Designing a minibinder against a GNAT family N-acetyltransferase

A glutamate on a helix stands out among the mostly uncharged strand and loop residues at this site on a GNAT family N-acetyltransferase from Bacillaceae. The binder is a helical miniprotein of 65 residues. All structures and binding effects described here are predicted by computer, not measured in a laboratory.

Target sequence: MLFQIVNLFPIIAEIDGKPASISGMALFKRPPYPENPQGLEAYILNMYTLPEYRGKGLAGKLLECCIEESKQSGVKRIWLHATEAGEPLYAKMGFIKKNNEMEKFLQEGSKESTPSIQ

Starting binder: MALTDDTIDLFRRRLAETKADPEDLEEFARFYESAAEEEEDPEIGRLNLEIAALILAEVRRRRAQ

The predicted pose of the binder on its target:
């Protein structure tokens, strides 16, 4: 399935008029399906907060902005690639982890690798 | 995955409205370049690189003023 990006824009959170954190949204269209008859989806760009502004809840505020902009654009599904550290924030904001992988751990000690079928 | 001219123009306009120092914009661009290097999906990696390039273009614009 090829992505057809139909819109792209940055979302920047500011503190005291200075930018502190950035994300953005790529709106793209997929073939329609029952839960999303228009096929419009948003991919949320990786979020980055400048070091001096970390620990202030900016990632959550930025994500709220992305969600609101997606709703106003008529998007029915939003998704992102999360690190393990980011999962609690996304779960709190109503995101659901979707795994369609079948994995098997082989007995090789403390193996960190995980097979991925995508 | 190709960005249209309208999409690029929108992104540029949104960037021009921010009050960021060029150095902060450069740090954002470096982040997206790094994210592209780590991204396994080539379409998303390409998107990250295009975003970095758009941010750096805004940096160049501000430094020329």
């Amino acid at each position: 399935m090829l992505f057809q990006i139909v819109n792209l824009f940055p979302i920047i959170a500011e503190i005291d008029g200075k930018p502190a954190s950035i994300s953005g949204m790529a709106l793209f269209k997929r073939p329609p399906y029952p839960e999303n008859p228009q096929g419009l989806e948003a991919y949320i760009l990786n979020m980055y907060t400048l070091p001096e502004y970390r620990g202030k809840g900016l990632a959550g505020k930025l994500l709220e902005c992305c969600i609101e902009e997606s709703k106003q654009s008529g998007v029915k599904r939003i998704w992102l690639h999360a690190t393990e550290a980011g999962e609690p924030l996304y779960a709190k904001m109503g995101f659901i982890k979707k795994n369609n992988e079948m994995e098997k751990f082989l007995q090789e000690g403390s193996k960190e690798s995980t097979p991925s079928i995508q | 995955m190709a960005l249209t001219d309208d999409t690029i123009d929108l992104f540029r306009r949104r960037l021009a409205e921010t009050k960021a120092d060029p150095e902060d914009l450069e740090e954002f661009a470096r982040f997206y370049e790094s994210a592209a290097e780590e991204e396994e999906d080539p379409e998303i990696g390409r998107l990250n690189l295009e975003i970095a390039a758009l941010i750096l273009a805004e940096v160049r614009r501000r430094r020329a003023q």

At the start, that glutamate, the target's Glu69, forms a salt bridge with Arg14 in the binder's first helix, which also lies along target residues Asn7 to Pro10. The second helix covers the target's Ile22, Asn46, Tyr48 and Leu50, and the third meets its Ile5, Leu8, Tyr43 and Leu45. Every mutation is in the binder, and each variant is made from the running best and compared with it.

What does T7V do in the first helix? Predicted binding is about unchanged. The binder's Thr7 rests against the target's Asn7 and Leu8, and valine, similar in shape but without the hydroxyl, keeps both and adds Val6. Elsewhere, binder Glu43 loses touch with target Phe3. The hydroxyl seems dispensable, but the starting design remains the running best.

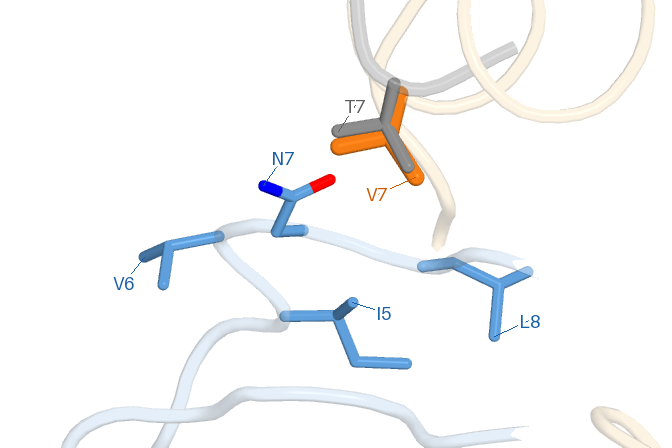
T7V beside the target's Ile5, Val6, Asn7 and Leu8, with the old side chain gray, the new one orange and target residues blue. Dashes in these pictures mark polar contacts in a single prediction; a bond that most other predictions lack is treated as absent in the text.

How does F28I fare in the second helix? It is a poorer predicted binder. The binder's Phe28 lies among the target's Pro19, Ser21, Ile22, Tyr48 and Leu50, whereas the isoleucine variant cannot be placed reliably on the target. A smaller, branched side chain probably cannot cover the surface that a flat ring spans. Phe28 stays.

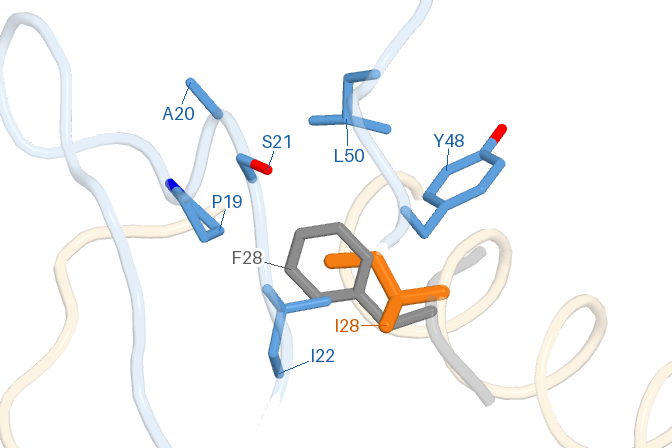
F28I with the target's Pro19, Ala20, Ser21, Ile22, Tyr48 and Leu50.

What follows from L10N in the first helix? Predicted affinity increases. The binder's Leu10 leans on the target's Phe9, while asparagine instead makes hydrogen bonds to the target's Asn7 and the backbone of Leu8. A short amide suits the polar groups along a strand, which may outweigh the lost hydrophobic contact. L10N enters the running best.

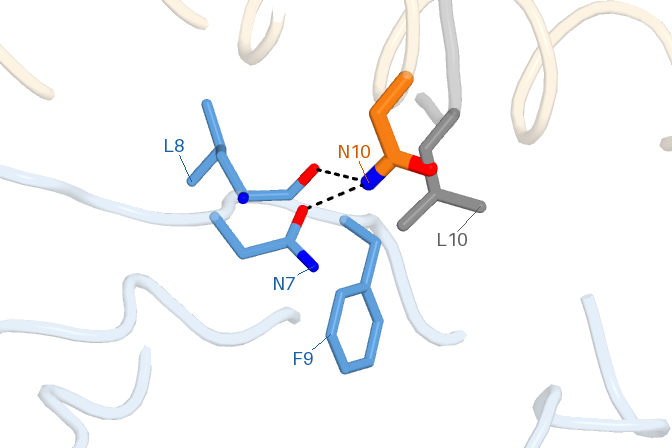
L10N with the target's Asn7, Leu8 and Phe9.

What about L15Q in the first helix together with A20L in the following loop? Computed binding goes down. The binder's Leu15 sits against target Pro10, but glutamine only grazes Pro10, Ile11 and Ile12. Leucine at position 20 meets target Pro19, as alanine does. The binder shifts, and its Asn10 loses the hydrogen bond to the target's Leu8 backbone. Either mutation could be responsible, and neither is kept.

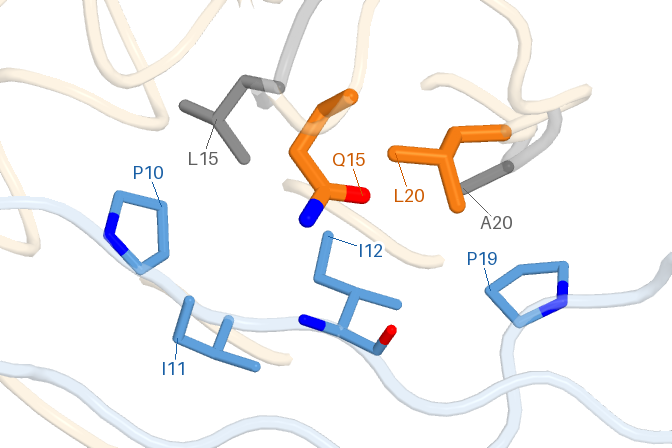
L15Q and A20L with the target's Pro10, Ile11, Ile12 and Pro19, the old binder laid onto the new pose.

Does I8K, also in the first helix, make a difference? It brings a predicted gain. Neither isoleucine nor lysine makes lasting contact with the target, so the interface does not explain the result. Lysine may simply suit a water-facing helical position better. The running best now carries both L10N and I8K.

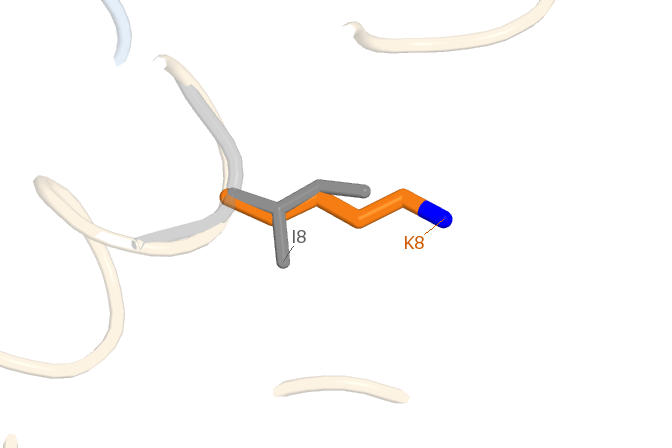
I8K, with no target residue close enough to be drawn.

How does the design respond to N10L combined with L47I in the third helix? It comes out far behind in the prediction. Leucine at binder position 10 gives up the hydrogen bonds to the target's Asn7 and Leu8 and only brushes those residues. In the running best, binder Leu47 contacts target Tyr43, while isoleucine contacts Ile5 instead. Binder Phe11 also loses target Phe9. Undoing L10N probably contributes, but the shares cannot be separated, and both mutations are dropped.

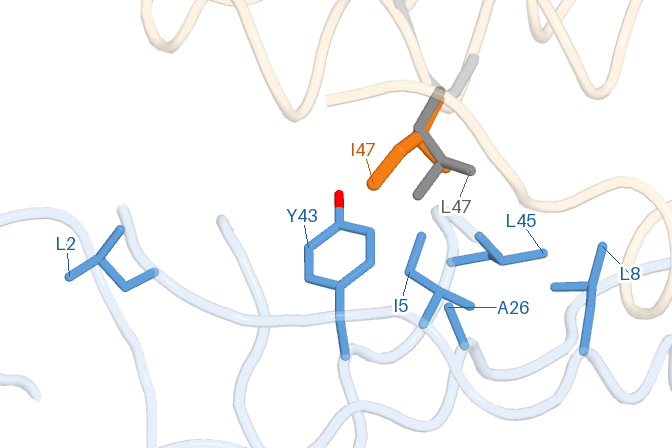
L47I with the target's Leu2, Ile5, Leu8, Ala26, Tyr43 and Leu45.

What happens with L47R alone? Predicted affinity decreases sharply. The binder's Leu47 touches the target's Tyr43 in a patch lined by Ile5, Leu8 and Leu45, and with arginine no dependable binding arrangement emerges. Burying a long, charged side chain among these largely nonpolar residues is likely to be costly. Leucine is retained.

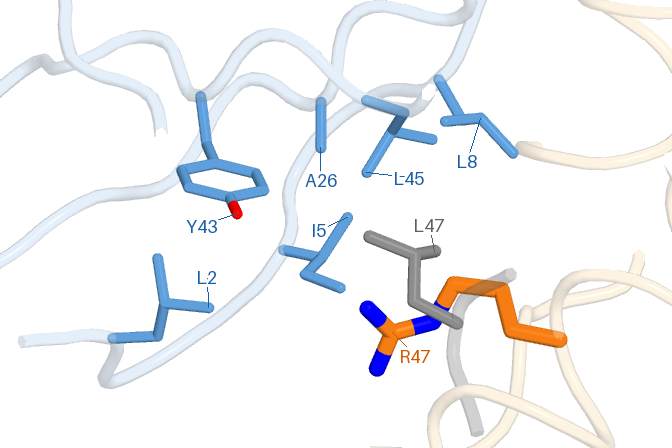
L47R with the target's Leu2, Ile5, Leu8, Ala26, Tyr43 and Leu45.

What is the effect of N10G in the first helix? The result is a predicted loss. Glycine has no side chain to bond with the target's Asn7 or Leu8 backbone and keeps no regular contact there. It also tends to loosen helices. With both glycine and leucine trailing asparagine, the amide itself appears useful, and Asn10 stays.

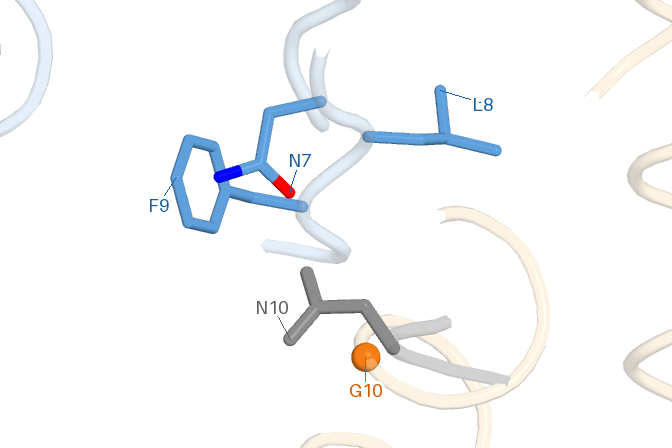
N10G with the target's Asn7, Leu8 and Phe9.

Where does A35E in the second helix leave the design? It comes out about level in the prediction. The binder's Ala35 hardly reaches the target's Asn46, whereas glutamate lies against it and forms a hydrogen bond. However, binder Tyr32 loses its packing against Asn46, and binder Glu39 loses its hydrogen bond to target His81. These changes may cancel, and the running best is unchanged.

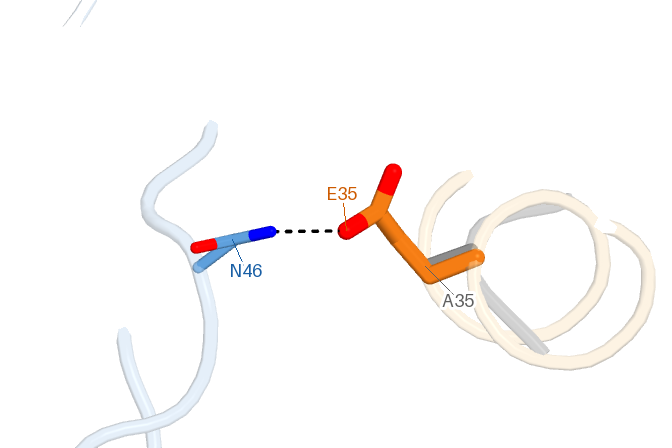
A35E with the target's Asn46.

How does L15H in the first helix compare? It is a much poorer predicted binder. In the running best, binder Leu15 only skims the target's Pro10 and Ile12. Histidine makes a hydrogen bond to the Pro10 backbone and presses against Ile11 and Ile12, but the binder moves, and its Asn10 loses its bonds to target Asn7 and Leu8. The new contacts seem to cost the first helix a better placement, so Leu15 remains.

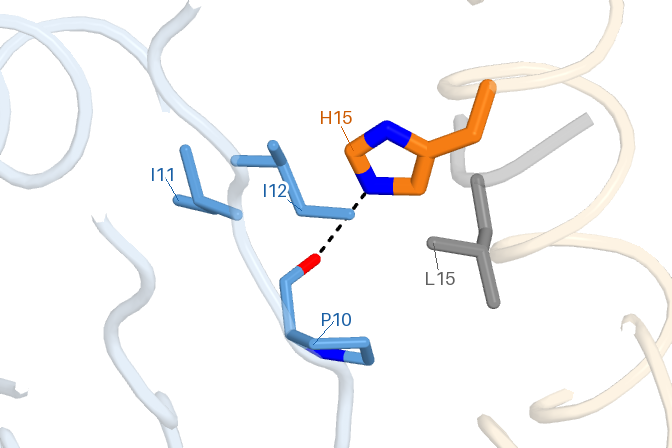
L15H with the target's Pro10, Ile11 and Ile12, the old binder laid onto the new pose.

What comes of T7D and N10L in the first helix, plus K19G in the loop? Computed binding goes down a long way. Aspartate makes only glancing contact with the target's Asn7 and Leu8, where threonine sits snugly, and leucine forfeits the hydrogen bonds of Asn10. Glycine gains a backbone hydrogen bond to target Gly17, which lysine scarcely touches, but binder Phe11 loses target Leu8 and Phe9. The first helix appears to lose its grip, though no single mutation can be blamed. None is carried forward.

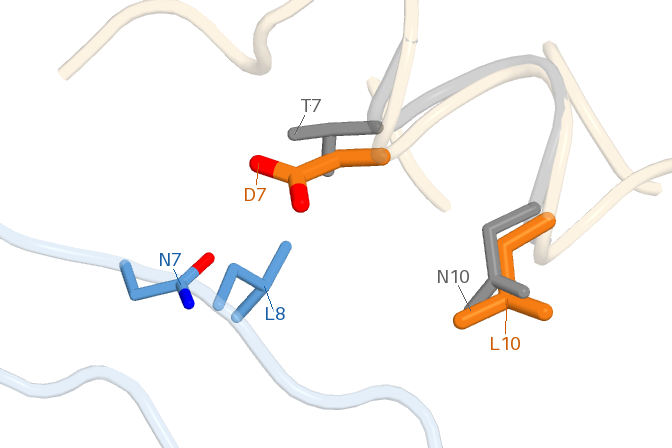
T7D and N10L with the target's Asn7 and Leu8, the old binder laid onto the new pose.

What does L47V do in the third helix? It gives a large predicted loss. Valine lacks leucine's contact with the target's Tyr43 and only just reaches Ile5, Leu8 and Leu45. The binder also loses contacts with target Asn46 and His81. Given the arginine result, this position seems to need both a nonpolar side chain and leucine's reach. Leu47 stays.

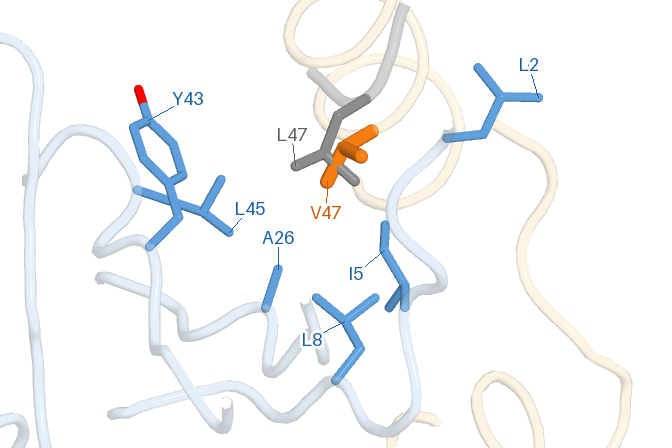
L47V with the target's Leu2, Ile5, Leu8, Ala26, Tyr43 and Leu45.

How does T7V fare when paired with T18S in the loop? The pair comes out ahead in the prediction. Valine extends threonine's contacts with the target's Asn7 and Leu8 to Ile5 and Val6, a fitting place for a nonpolar group. Serine eases away from target Ile12, which binder Thr18 rests on. Binder Leu15 also settles against target Pro10, and binder Leu47 against Leu8. T7V alone made little difference in the starting design, so the credit belongs to the pair, and both join the running best.

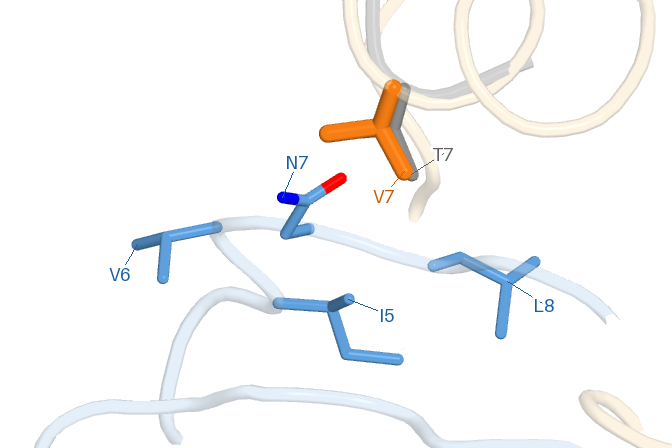
T7V with the target's Ile5, Val6, Asn7 and Leu8.

What does A35E do in this running best? Predicted affinity decreases. Glutamate again replaces alanine's faint contact with a hydrogen bond to the target's Asn46, and binder Tyr32 again loses its packing there. This time binder Phe11 also loses a backbone hydrogen bond to target Leu8. The added bond apparently does not repay these losses, and the variant is set aside.

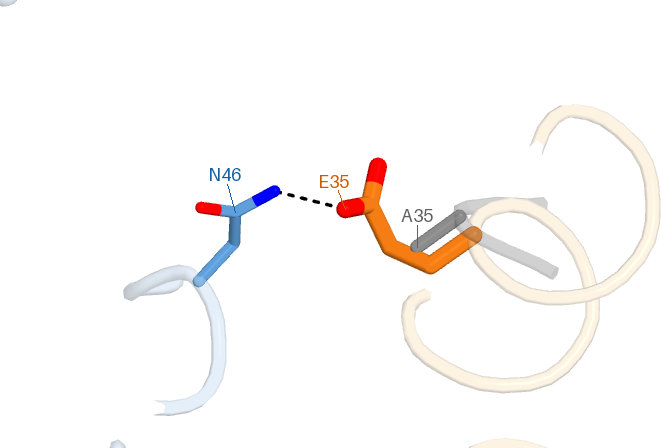
A35E next to the target's Asn46.

What if A35E comes with D24T in the second helix and L49A in the third? This variant is a better predicted binder. The binder's Asp24 touches target Leu50 but lies near the like-charged Glu52, and threonine keeps the contact without the charge. Glu35 bonds to target Asn46 with the same losses as before, while neither leucine nor alanine at position 49 holds a contact. Binder Phe28 gains target Ala20, and binder Leu47 gains Leu45. Since A35E alone falls behind, the gain presumably depends on the other mutations, perhaps through relief of charge repulsion. All three are kept.

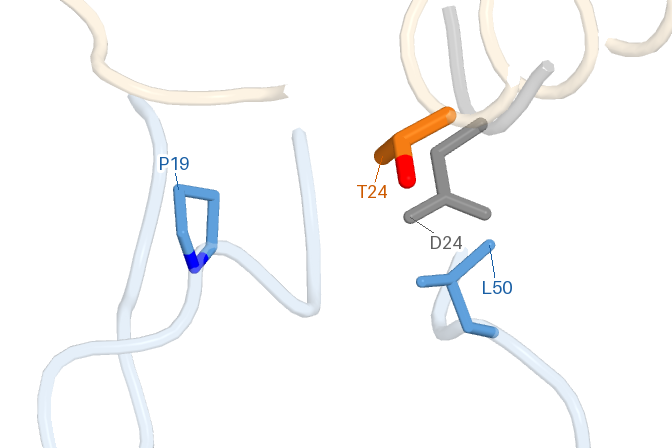
D24T with the target's Pro19 and Leu50.

What results from K19R in the loop, F28W in the second helix and I44V in the third? Computed binding stays about the same. Where lysine just brushes target Pro19, arginine forms a salt bridge with the target's Glu14 and a hydrogen bond to its Gly17 backbone. Tryptophan keeps most of phenylalanine's contacts, adding target Ile12 and Pro19 but losing Leu50. Valine meets target Tyr43, as isoleucine does. Binder Glu35 loses its packing against target Asn46, and binder Leu47 loses Leu8. Gains and losses may balance, and the running best stands.

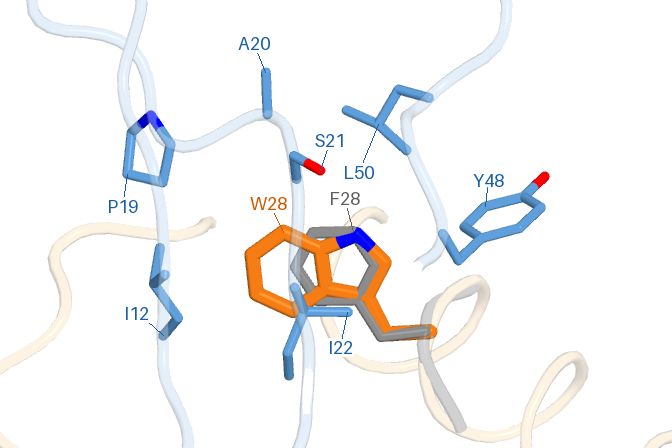
F28W with the target's Ile12, Pro19, Ala20, Ser21, Ile22, Tyr48 and Leu50.

The overall best carries T7V, I8K, L10N, T18S, D24T, A35E and L49A. It is a far better predicted binder than the start, with a confidently modelled interface.

Final binder: MALTDDVKDNFRRRLAESKADPETLEEFARFYESEAEEEEDPEIGRLNAEIAALILAEVRRRRAQ

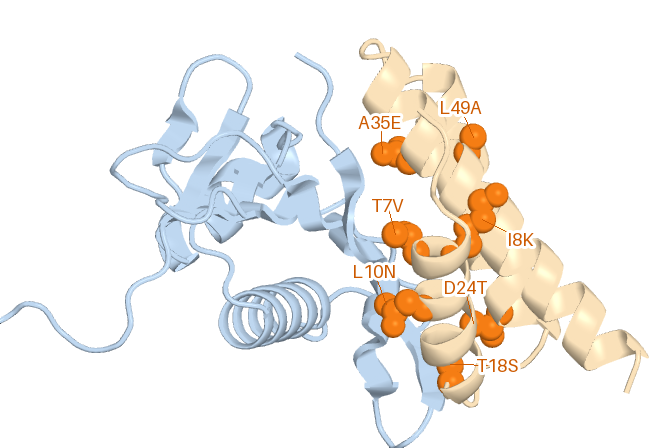
The whole final complex, with the target pale blue, the binder pale orange and side chains that differ from the start as orange spheres.

The predictions favor a binder that holds this target with all three helices. In the first, they favor asparagine at position 10, bonded to the target's Asn7 and Leu8 backbone, with valine or threonine at 7 and leucine at 15. Lysine at 8 helps without touching the target. Binder Phe11 against target Leu8 to Pro10, and Arg14 paired with Glu69, are part of the modelled interface but are never varied.

In the second helix, the predictions favor an aromatic ring at position 28, over the target's Ser21, Ile22 and Tyr48, and possibly an uncharged residue at 24, near its Glu52. The binder's Glu27, Phe31 and Tyr32, also untested, cover target Asn46 to Tyr48. In the third helix, leucine at 47 suits the target's nonpolar Ile5, Leu8 and Leu45.

The computed results argue against leucine or glycine at binder position 10, histidine at 15, isoleucine at 28, and arginine or valine at 47. They also caution against adding a hydrogen bond at the expense of existing contacts, as A35E alone and L15H both do without any predicted gain.